# Fitting an antibody to a zinc-dependent protease

How does an antibody grip a surface where acidic side chains lie among oily ones? Carboxylates need water or a polar partner, hydrophobic groups are best covered, and exposed backbone needs hydrogen bonds at the proper angle. This is the problem posed by our target, a Zn-dependent protease with an MMP-like domain.

The target sequence, possibly one domain of the protein: MPVRMSDDDFDGLVSDALDTIPAELTDAIDNVVILVEAHNPEAPDILGLYHGVALTSRDHDYGGFLPDTITIYREPILAMCHSREQVVHEVAVTVIHEIAHHFGIDDAWLHANGWG

The starting antibody Fv: VH: QVQLQQSGPRLVRPSQTLSLTCAISGDSIRKGLKAWSWIRQSPSRGLEWLGRTQRTIKWKNDYAVSVKSRITVNPDTSRNQFTLQLNSVTPEDTALYYCARIDYFLDEPPSVVLHYWGQGTLVTVSS VL: QSALTQPASVSGSPGQSITISCTGTSSDIGRGNYVNWYQQHPDKAPKVLLYEVSKRPSGVSSRFSGSKSGNTASLTISGLQAEDQADYHCSSINIDKKYVFGGGTKLTVL

Co-folded model of the target and the binder:
Amino acid sequence: MPVRMSDDDFDGLVSDALDTIPAELTDAIDNVVILVEAHNPEAPDILGLYHGVALTSRDHDYGGFLPDTITIYREPILAMCHSREQVVHEVAVTVIHEIAHHFGIDDAWLHANGWG
Amino acid sequence: QVQLQQSGPRLVRPSQTLSLTCAISGDSIRKGLKAWSWIRQSPSRGLEWLGRTQRTIKWKNDYAVSVKSRITVNPDTSRNQFTLQLNSVTPEDTALYYCARIDYFLDEPPSVVLHYWGQGTLVTVSS
Amino acid sequence: QSALTQPASVSGSPGQSITISCTGTSSDIGRGNYVNWYQQHPDKAPKVLLYEVSKRPSGVSSRFSGSKSGNTASLTISGLQAEDQADYHCSSINIDKKYVFGGGTKLTVL
Repeated sequence: MPVRMSDDDFDGLVSDALDTIPAELTDAIDNVVILVEAHNPEAPDILGLYHGVALTSRDHDYGGFLPDTITIYREPILAMCHSREQVVHEVAVTVIHEIAHHFGIDDAWLHANGWG
Repeated sequence: QVQLQQSGPRLVRPSQTLSLTCAISGDSIRKGLKAWSWIRQSPSRGLEWLGRTQRTIKWKNDYAVSVKSRITVNPDTSRNQFTLQLNSVTPEDTALYYCARIDYFLDEPPSVVLHYWGQGTLVTVSS
Repeated sequence: QSALTQPASVSGSPGQSITISCTGTSSDIGRGNYVNWYQQHPDKAPKVLLYEVSKRPSGVSSRFSGSKSGNTASLTISGLQAEDQADYHCSSINIDKKYVFGGGTKLTVL
């Protein structure tokens, strides 16, 4: 049975998941903000999406104050989880995978360290 | 409805630490794409942004150059609030202190706005 | 003092139009930096009047308009009314990602 919870409860679990991400991954990332949305209308099954401007272009004109984002999609994550603990784990995996694919970190490393 | 409620002492002695708290209702400090700021206002300087804290993958703080050696802004997610600590105050730190939420809009082009402000706390620094 | 320069005061009669200027450096305002305007009545917190130079939040009268050219942004209030008497503050985010404010303008409606 898929887990059910309020939007506020889900946001709390997202925050808990972020606290579990290893510092070596987060220390390399500048100004990435986490968003939560119900689903992606163009790809309703995806769990997360990194959106950002390439680091070399961030020196350009409009002030550079807008952070890169990773969006976490609540509905597909809840649909595949059966406990609050699974939600925390799945959100953390989703964030790590978005970071890894954006920065070219090896899938084999992710699997070997329990993030597969 | 988002509300920001301030608390803290209204009189602080020189060289001490000014500490203020901003409690949030109708929103969550855990949510991304917002940042939580302190601003002060005095007759001699007008409005002056002091700093912010924002939930990124980890918490990121940013402070005005004029105060960055003395300021700390701390989130408190368990109490849904954030604090200002300003060390080594002088009478020049006497001001009306506001907390505020910074909203980021991802429109094209993107923008940044201070929509919600606390009620203000007049802090006097005096012997 | 303030990074952005505003006139200290302006005045006008009901029904007139007035303009408040906000001038800064290239880094504070002139590199496509967005300018916001805040209205502040006595003993109250500032309230967003305009954002992104000229956009009005829901509930703000079309009598308030904004523009920017080079290093100067302008707030124009048409059809002045007694309740427009307030302090007006401009702000931007500079290239170092710091908020900067103008010194404020006291508007008196005669």

HC and LC mark the antibody's heavy and light chains, each numbered sequentially rather than by an antibody scheme. All structures and effects on binding here come from computer predictions of the interface, not from measurement.

## 1. LC Lys97 to methionine

Does methionine in place of LC Lys97 favour or disfavour binding?

Result: It is predicted to do neither.

In CDR-L3, the lysine rests against target Gly64 and Phe65. Methionine keeps a long, flexible chain without the charge, but it cannot be placed reliably, so its contacts are unknown. Lysine stays.

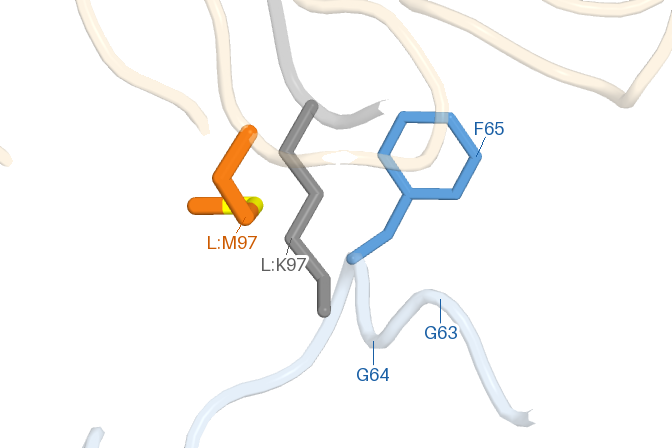
Methionine in place of LC Lys97, with the old side chain gray, the new one orange, and target Gly63, Gly64 and Phe65 blue. The close-ups each come from a single predicted structure, whose polar contacts are dashed; the description keeps to bonds found in a majority of the models.

## 2. HC Leu106 to glutamate

Is binding up, down or flat with glutamate in place of HC Leu106?

Result: Flat, by prediction.

This CDR-H3 leucine only grazes target Leu35 and Leu66, so there may be little to lose. The glutamate's position is uncertain, and we keep leucine.

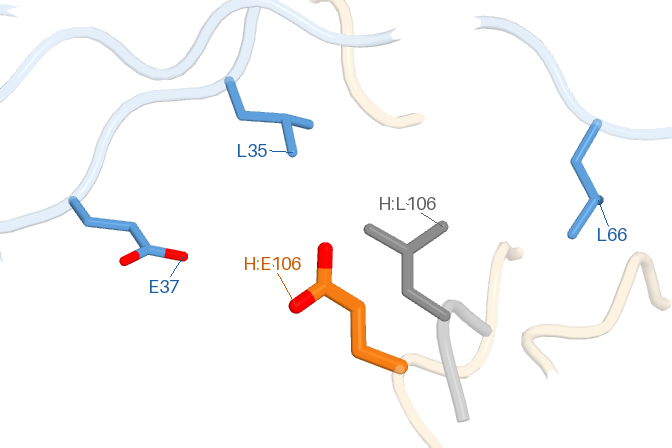
Glutamate in place of HC Leu106, with target Leu35, Glu37 and Leu66.

## 3. HC Gly32 to tyrosine

What is your verdict on tyrosine in place of HC Gly32: a help, a hindrance or neither?

Result: A predicted hindrance.

The CDR-H1 glycine lies just within reach of target Val33 and Ile34, on a strand. There is no dependable structure for the tyrosine variant, but a bulky ring might crowd the site or bend the loop. Glycine stays.

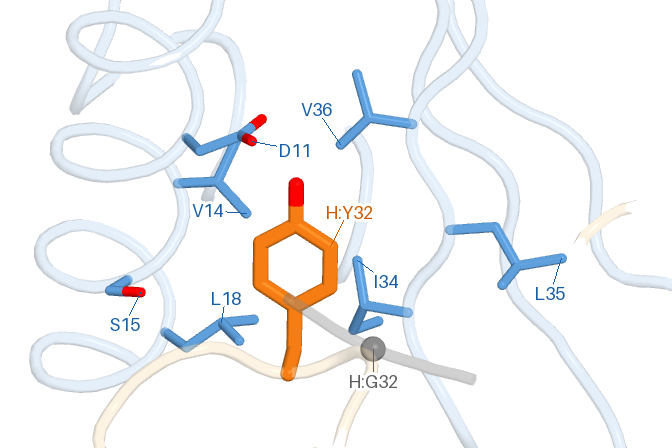
Tyrosine in place of HC Gly32, with target residues including Val14, Leu18 and Ile34.

## 4. HC Leu33 to tyrosine

Would you expect tyrosine in place of HC Leu33 to favour or disfavour binding?

Result: It does neither in the model.

Both side chains reach from CDR-H1 to target Leu35, suggesting that a ring can supply similar nonpolar surface. Elsewhere, HC Lys58 loses contact with target Thr26, and HC Pro110 with target Leu66. We keep leucine.

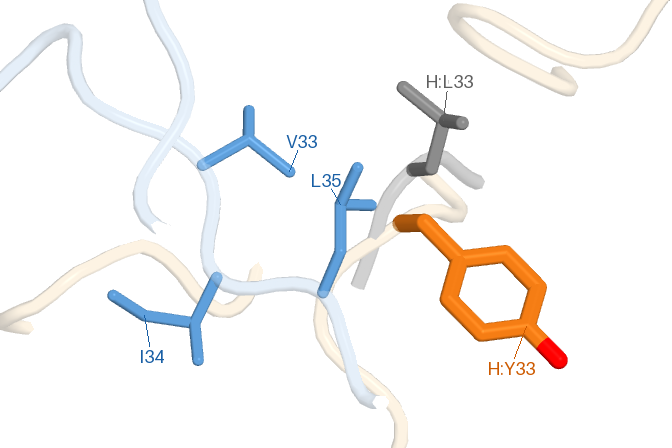
Tyrosine in place of HC Leu33, with target Val33, Ile34 and Leu35.

## 5. HC Leu33 to arginine

Up, down or flat: where does binding go with arginine in place of HC Leu33?

Result: Down, as computed.

Leucine leans on target Leu35, whereas arginine's placement is unclear. Since tyrosine is tolerated here, a charge beside a hydrophobic residue seems a likelier problem than size alone. Leucine stays again.

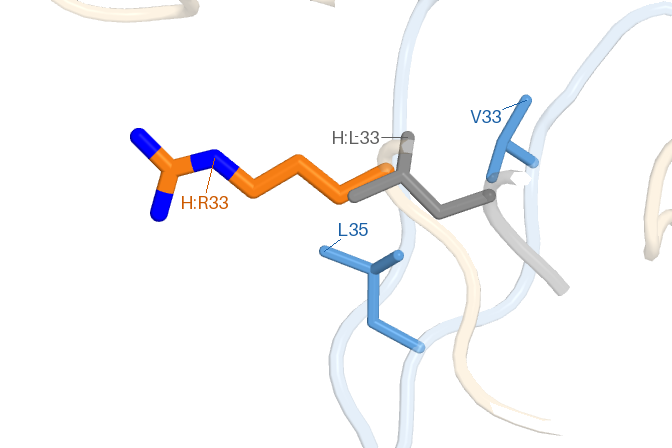
Arginine in place of HC Leu33, with target Val33 and Leu35.

## 6. LC Lys97 to threonine

Is threonine in place of LC Lys97 a help, a hindrance or neither?

Result: Neither, the prediction says.

Threonine keeps the contact with target Phe65 but not Gly64, and HC Lys60 loses its salt bridge to target Asp30. With methionine also neutral, LC position 97 appears not to need its charge. The starting design stands.

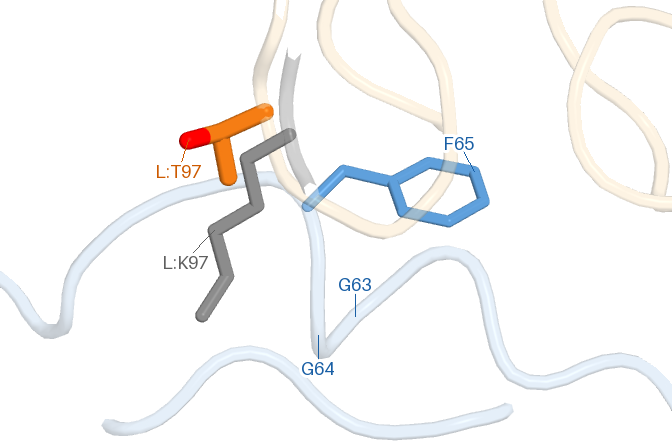
Threonine in place of LC Lys97, with target Gly63, Gly64 and Phe65.

## 7. LC Arg31 to glycine

Does glycine in place of LC Arg31 favour or disfavour binding?

Result: It is predicted to favour binding.

The CDR-L1 arginine merely brushes target Asp61 and Tyr62, and glycine is as loosely engaged with His60 and Tyr62. The antibody shifts, however. HC Trp49 and HC Arg52 now press against target Phe65, and that arginine hydrogen-bonds to its backbone. LC Lys97 leaves Phe65, and HC Lys60 loses its salt bridge to target Asp30.

Removing a long side chain may let the antibody settle more snugly around this target loop. We carry glycine forward in the best design so far.

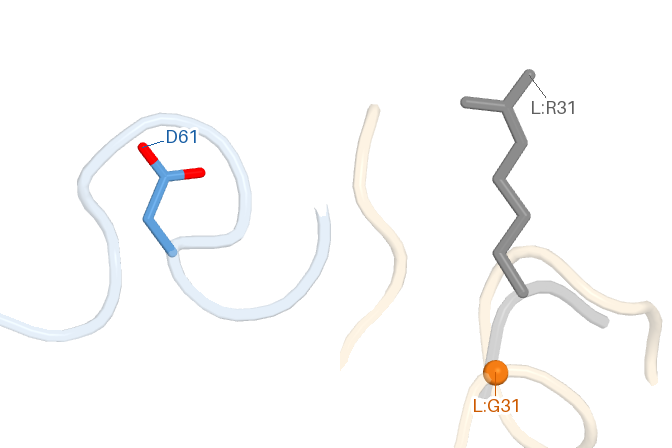
Glycine in place of LC Arg31, with target Asp61.

## 8. HC Arg55 to tyrosine

With tyrosine in place of HC Arg55, is binding up, down or flat?

Result: Predicted binding is flat.

From CDR-H2, arginine hydrogen-bonds to the backbone and side chain of target Ser15, forms a salt bridge with Asp19 and lies against Leu18. Tyrosine retains only the Leu18 contact, while HC Ile57 picks up target Ile29. Perhaps the polar bonds bring little net gain because water competes for them. Arginine stays.

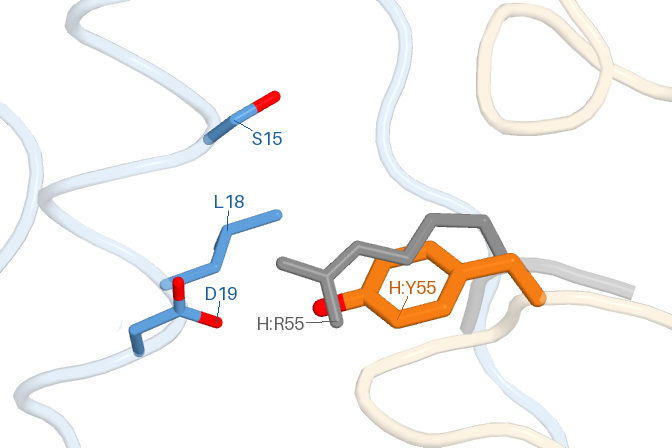
Tyrosine in place of HC Arg55, with target Ser15, Leu18 and Asp19.

## 9. LC Asn33 to serine

How would you judge serine in place of LC Asn33: help, hindrance or neither?

Result: Neither, as modelled.

The CDR-L1 asparagine sits against target Tyr62, which the shorter serine scarcely reaches. That contact apparently contributes little, and we keep asparagine.

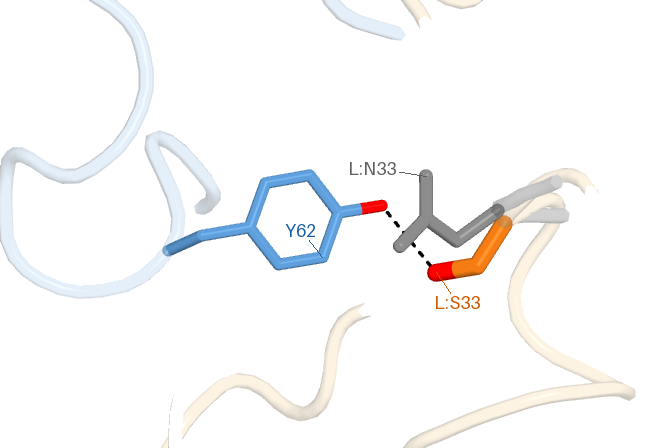
Serine in place of LC Asn33, with target Tyr62.

## 10. HC Ile57 to leucine

Is binding favoured or disfavoured by leucine in place of HC Ile57?

Result: Favoured, according to the model.

This CDR-H2 isoleucine nestles among target Thr26, Val32, Ile34, Val95 and Ile99, with a backbone-to-backbone hydrogen bond to Val32. Leucine keeps that bond and the packing against Thr26, Val32 and Ile34, but here trades Val95 and Ile99 for Ile29. Meanwhile, HC Lys31 gains a salt bridge to target Asp8, and HC Arg55 loses its bond to the side chain of target Ser15.

These residues are isomers, so shape is the likely explanation: branching one carbon farther out may suit this hydrophobic pocket. Leucine joins the best design so far.

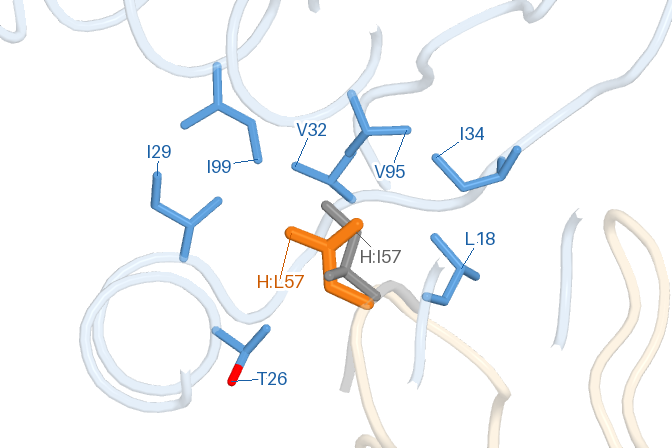
Leucine in place of HC Ile57, with target residues including Thr26, Ile29, Val32 and Ile34.

## 11. LC Ile93 to valine

Does binding rise, fall or stay flat with valine in place of LC Ile93?

Result: It is computed to stay flat.

Both CDR-L3 side chains meet target Tyr62 and Phe65, so isoleucine's extra carbon seems dispensable. HC Leu106 gains a contact with target Thr69, without evident benefit. Isoleucine stays.

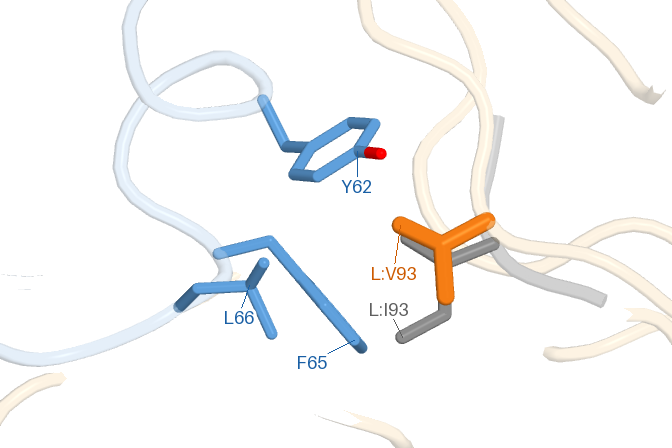
Valine in place of LC Ile93, with target Tyr62, Phe65 and Leu66.

## 12. HC Lys31 to leucine

Your verdict on leucine in place of HC Lys31: a help, a hindrance or neither?

Result: A large help to predicted binding.

The CDR-H1 lysine pairs with target Asp8 and lies against Asp11. Leucine gives up the salt bridge, keeps Asp11 and adds Val14 on the same helix. Its neighbour HC Arg30 leaves target Asp16 to form a salt bridge with Asp8 and a hydrogen bond to its backbone. HC Arg52 also gains a bond to the backbone of target Gly64.

A plausible reading is a division of labour, with leucine covering nonpolar surface while arginine answers the charge. We carry leucine forward.

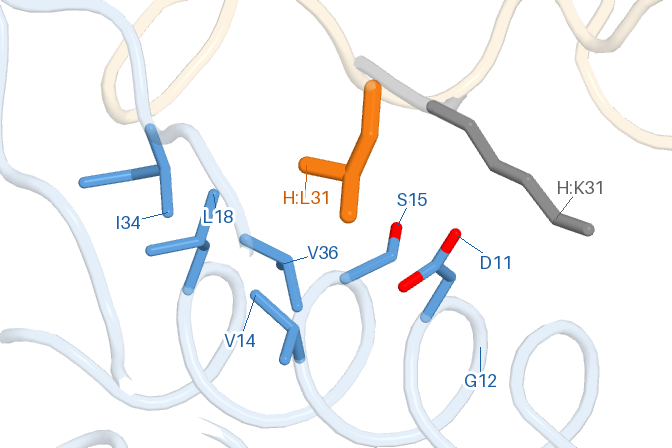
Leucine in place of HC Lys31, with target residues including Asp11, Val14 and Leu18.

## 13. HC Pro110 to isoleucine

Does isoleucine in place of HC Pro110 favour or disfavour binding?

Result: It is predicted to disfavour binding.

In CDR-H3, proline contacts target Leu55 and Leu66, while isoleucine contacts Val53 and Leu66. HC Leu33 gains target Val33, but HC Arg30 loses its salt bridge to target Asp8, HC Trp49 leaves target Phe65, and HC Arg52 loses its bond to target Gly64. Such scattered losses suggest that proline's rigid ring helps seat the whole antibody. Proline stays.

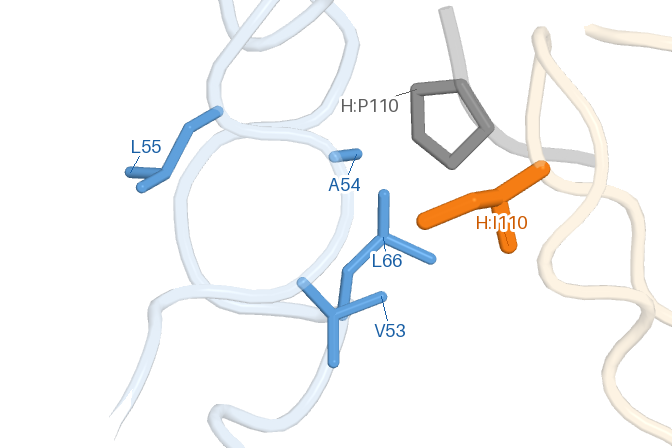
Isoleucine in place of HC Pro110, with target Val53, Ala54, Leu55 and Leu66.

## 14. HC Lys60 to phenylalanine

Up, down or flat: how does binding fare with phenylalanine in place of HC Lys60?

Result: Far down, by prediction.

The CDR-H2 lysine touches target Asn31, and phenylalanine covers both Asp30 and Asn31. HC Gln54 abandons target Val33 to hydrogen-bond with Asn31, while HC Leu106 and HC Val112 gain target Leu66. However, the hydrogen bonds from HC Leu57 and HC Arg52 to the target backbone, at Val32 and Gly64 respectively, disappear.

The ring may shield polar groups from water and lever CDR-H2 out of position. We keep lysine.

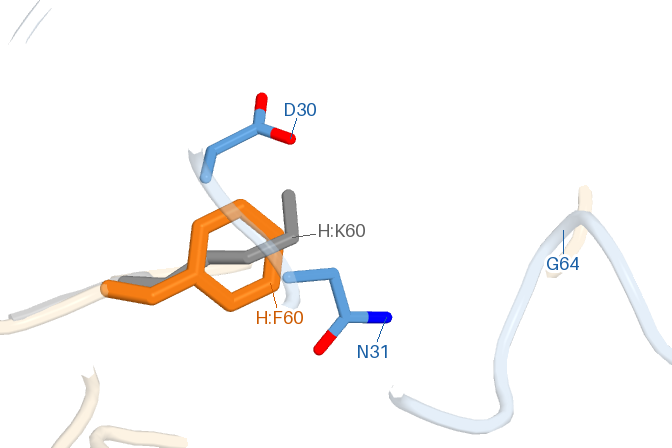
Phenylalanine in place of HC Lys60, with target Asp30, Asn31 and Gly64.

## 15. LC Asn33 to tyrosine

Would you call tyrosine in place of LC Asn33 a help, a hindrance or neither?

Result: Neither, really, in the model.

Asparagine touches target Tyr62, but the new ring finds no lasting contact with the target. As with serine, giving up that packing seems to cost little. Asparagine stays.

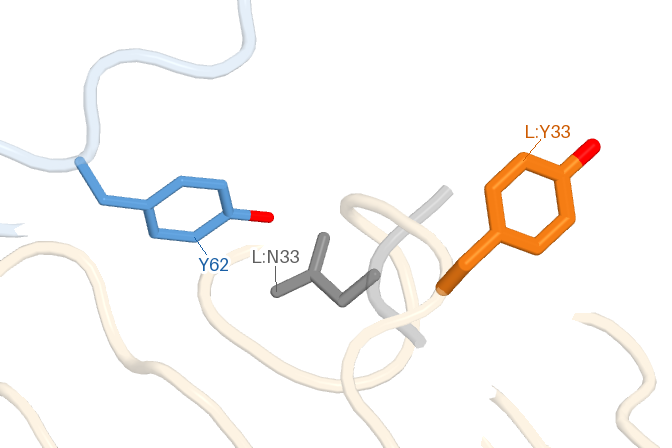
Tyrosine in place of LC Asn33, with target Tyr62.

## What does this target want?

The best design overall has glycine in place of LC Arg31, leucine in place of HC Ile57 and leucine in place of HC Lys31. It is predicted to bind far better than the start, and its interface is modelled with confidence.

Its sequence: VH: QVQLQQSGPRLVRPSQTLSLTCAISGDSIRLGLKAWSWIRQSPSRGLEWLGRTQRTLKWKNDYAVSVKSRITVNPDTSRNQFTLQLNSVTPEDTALYYCARIDYFLDEPPSVVLHYWGQGTLVTVSS VL: QSALTQPASVSGSPGQSITISCTGTSSDIGGGNYVNWYQQHPDKAPKVLLYEVSKRPSGVSSRFSGSKSGNTASLTISGLQAEDQADYHCSSINIDKKYVFGGGTKLTVL

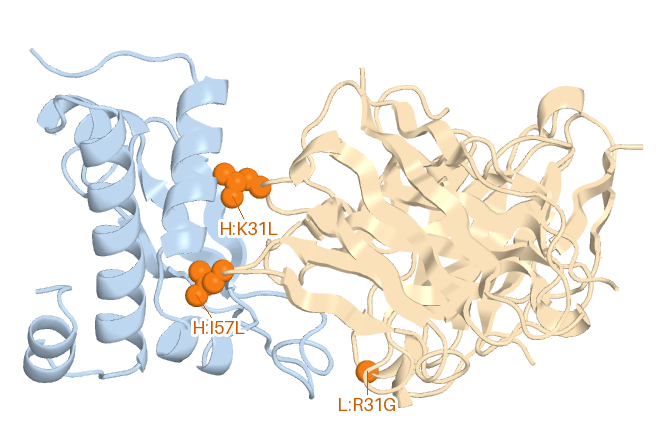
The final complex, with the target pale blue, the antibody pale orange and the side chains that differ from the start as orange spheres.

The predictions favour leucine at two hydrophobic sites: HC position 31 against target Val14, and HC position 57 among target Ile29, Val32 and Ile34, with its backbone bond to Val32 intact. In the final model, positive side chains meet the surrounding acids, with HC Arg30, Arg55 and Lys58 pairing with target Asp8, Asp19 and Asp27, although tyrosine serves about as well at HC position 55.

On the target loop from Tyr62 to Leu66, they favour HC Trp49 and HC Arg52 against Phe65, with the arginine bonding to the loop's backbone, and HC Pro110 against Leu66. Glycine at LC position 31 appears to permit this seating, while LC positions 33, 93 and 97 tolerate the alternatives tried.

They argue against a bulky ring at HC position 32, a positive charge at HC position 33, isoleucine for the proline at HC position 110 and, most strongly, phenylalanine at HC position 60, beside the target's polar Asp30 and Asn31.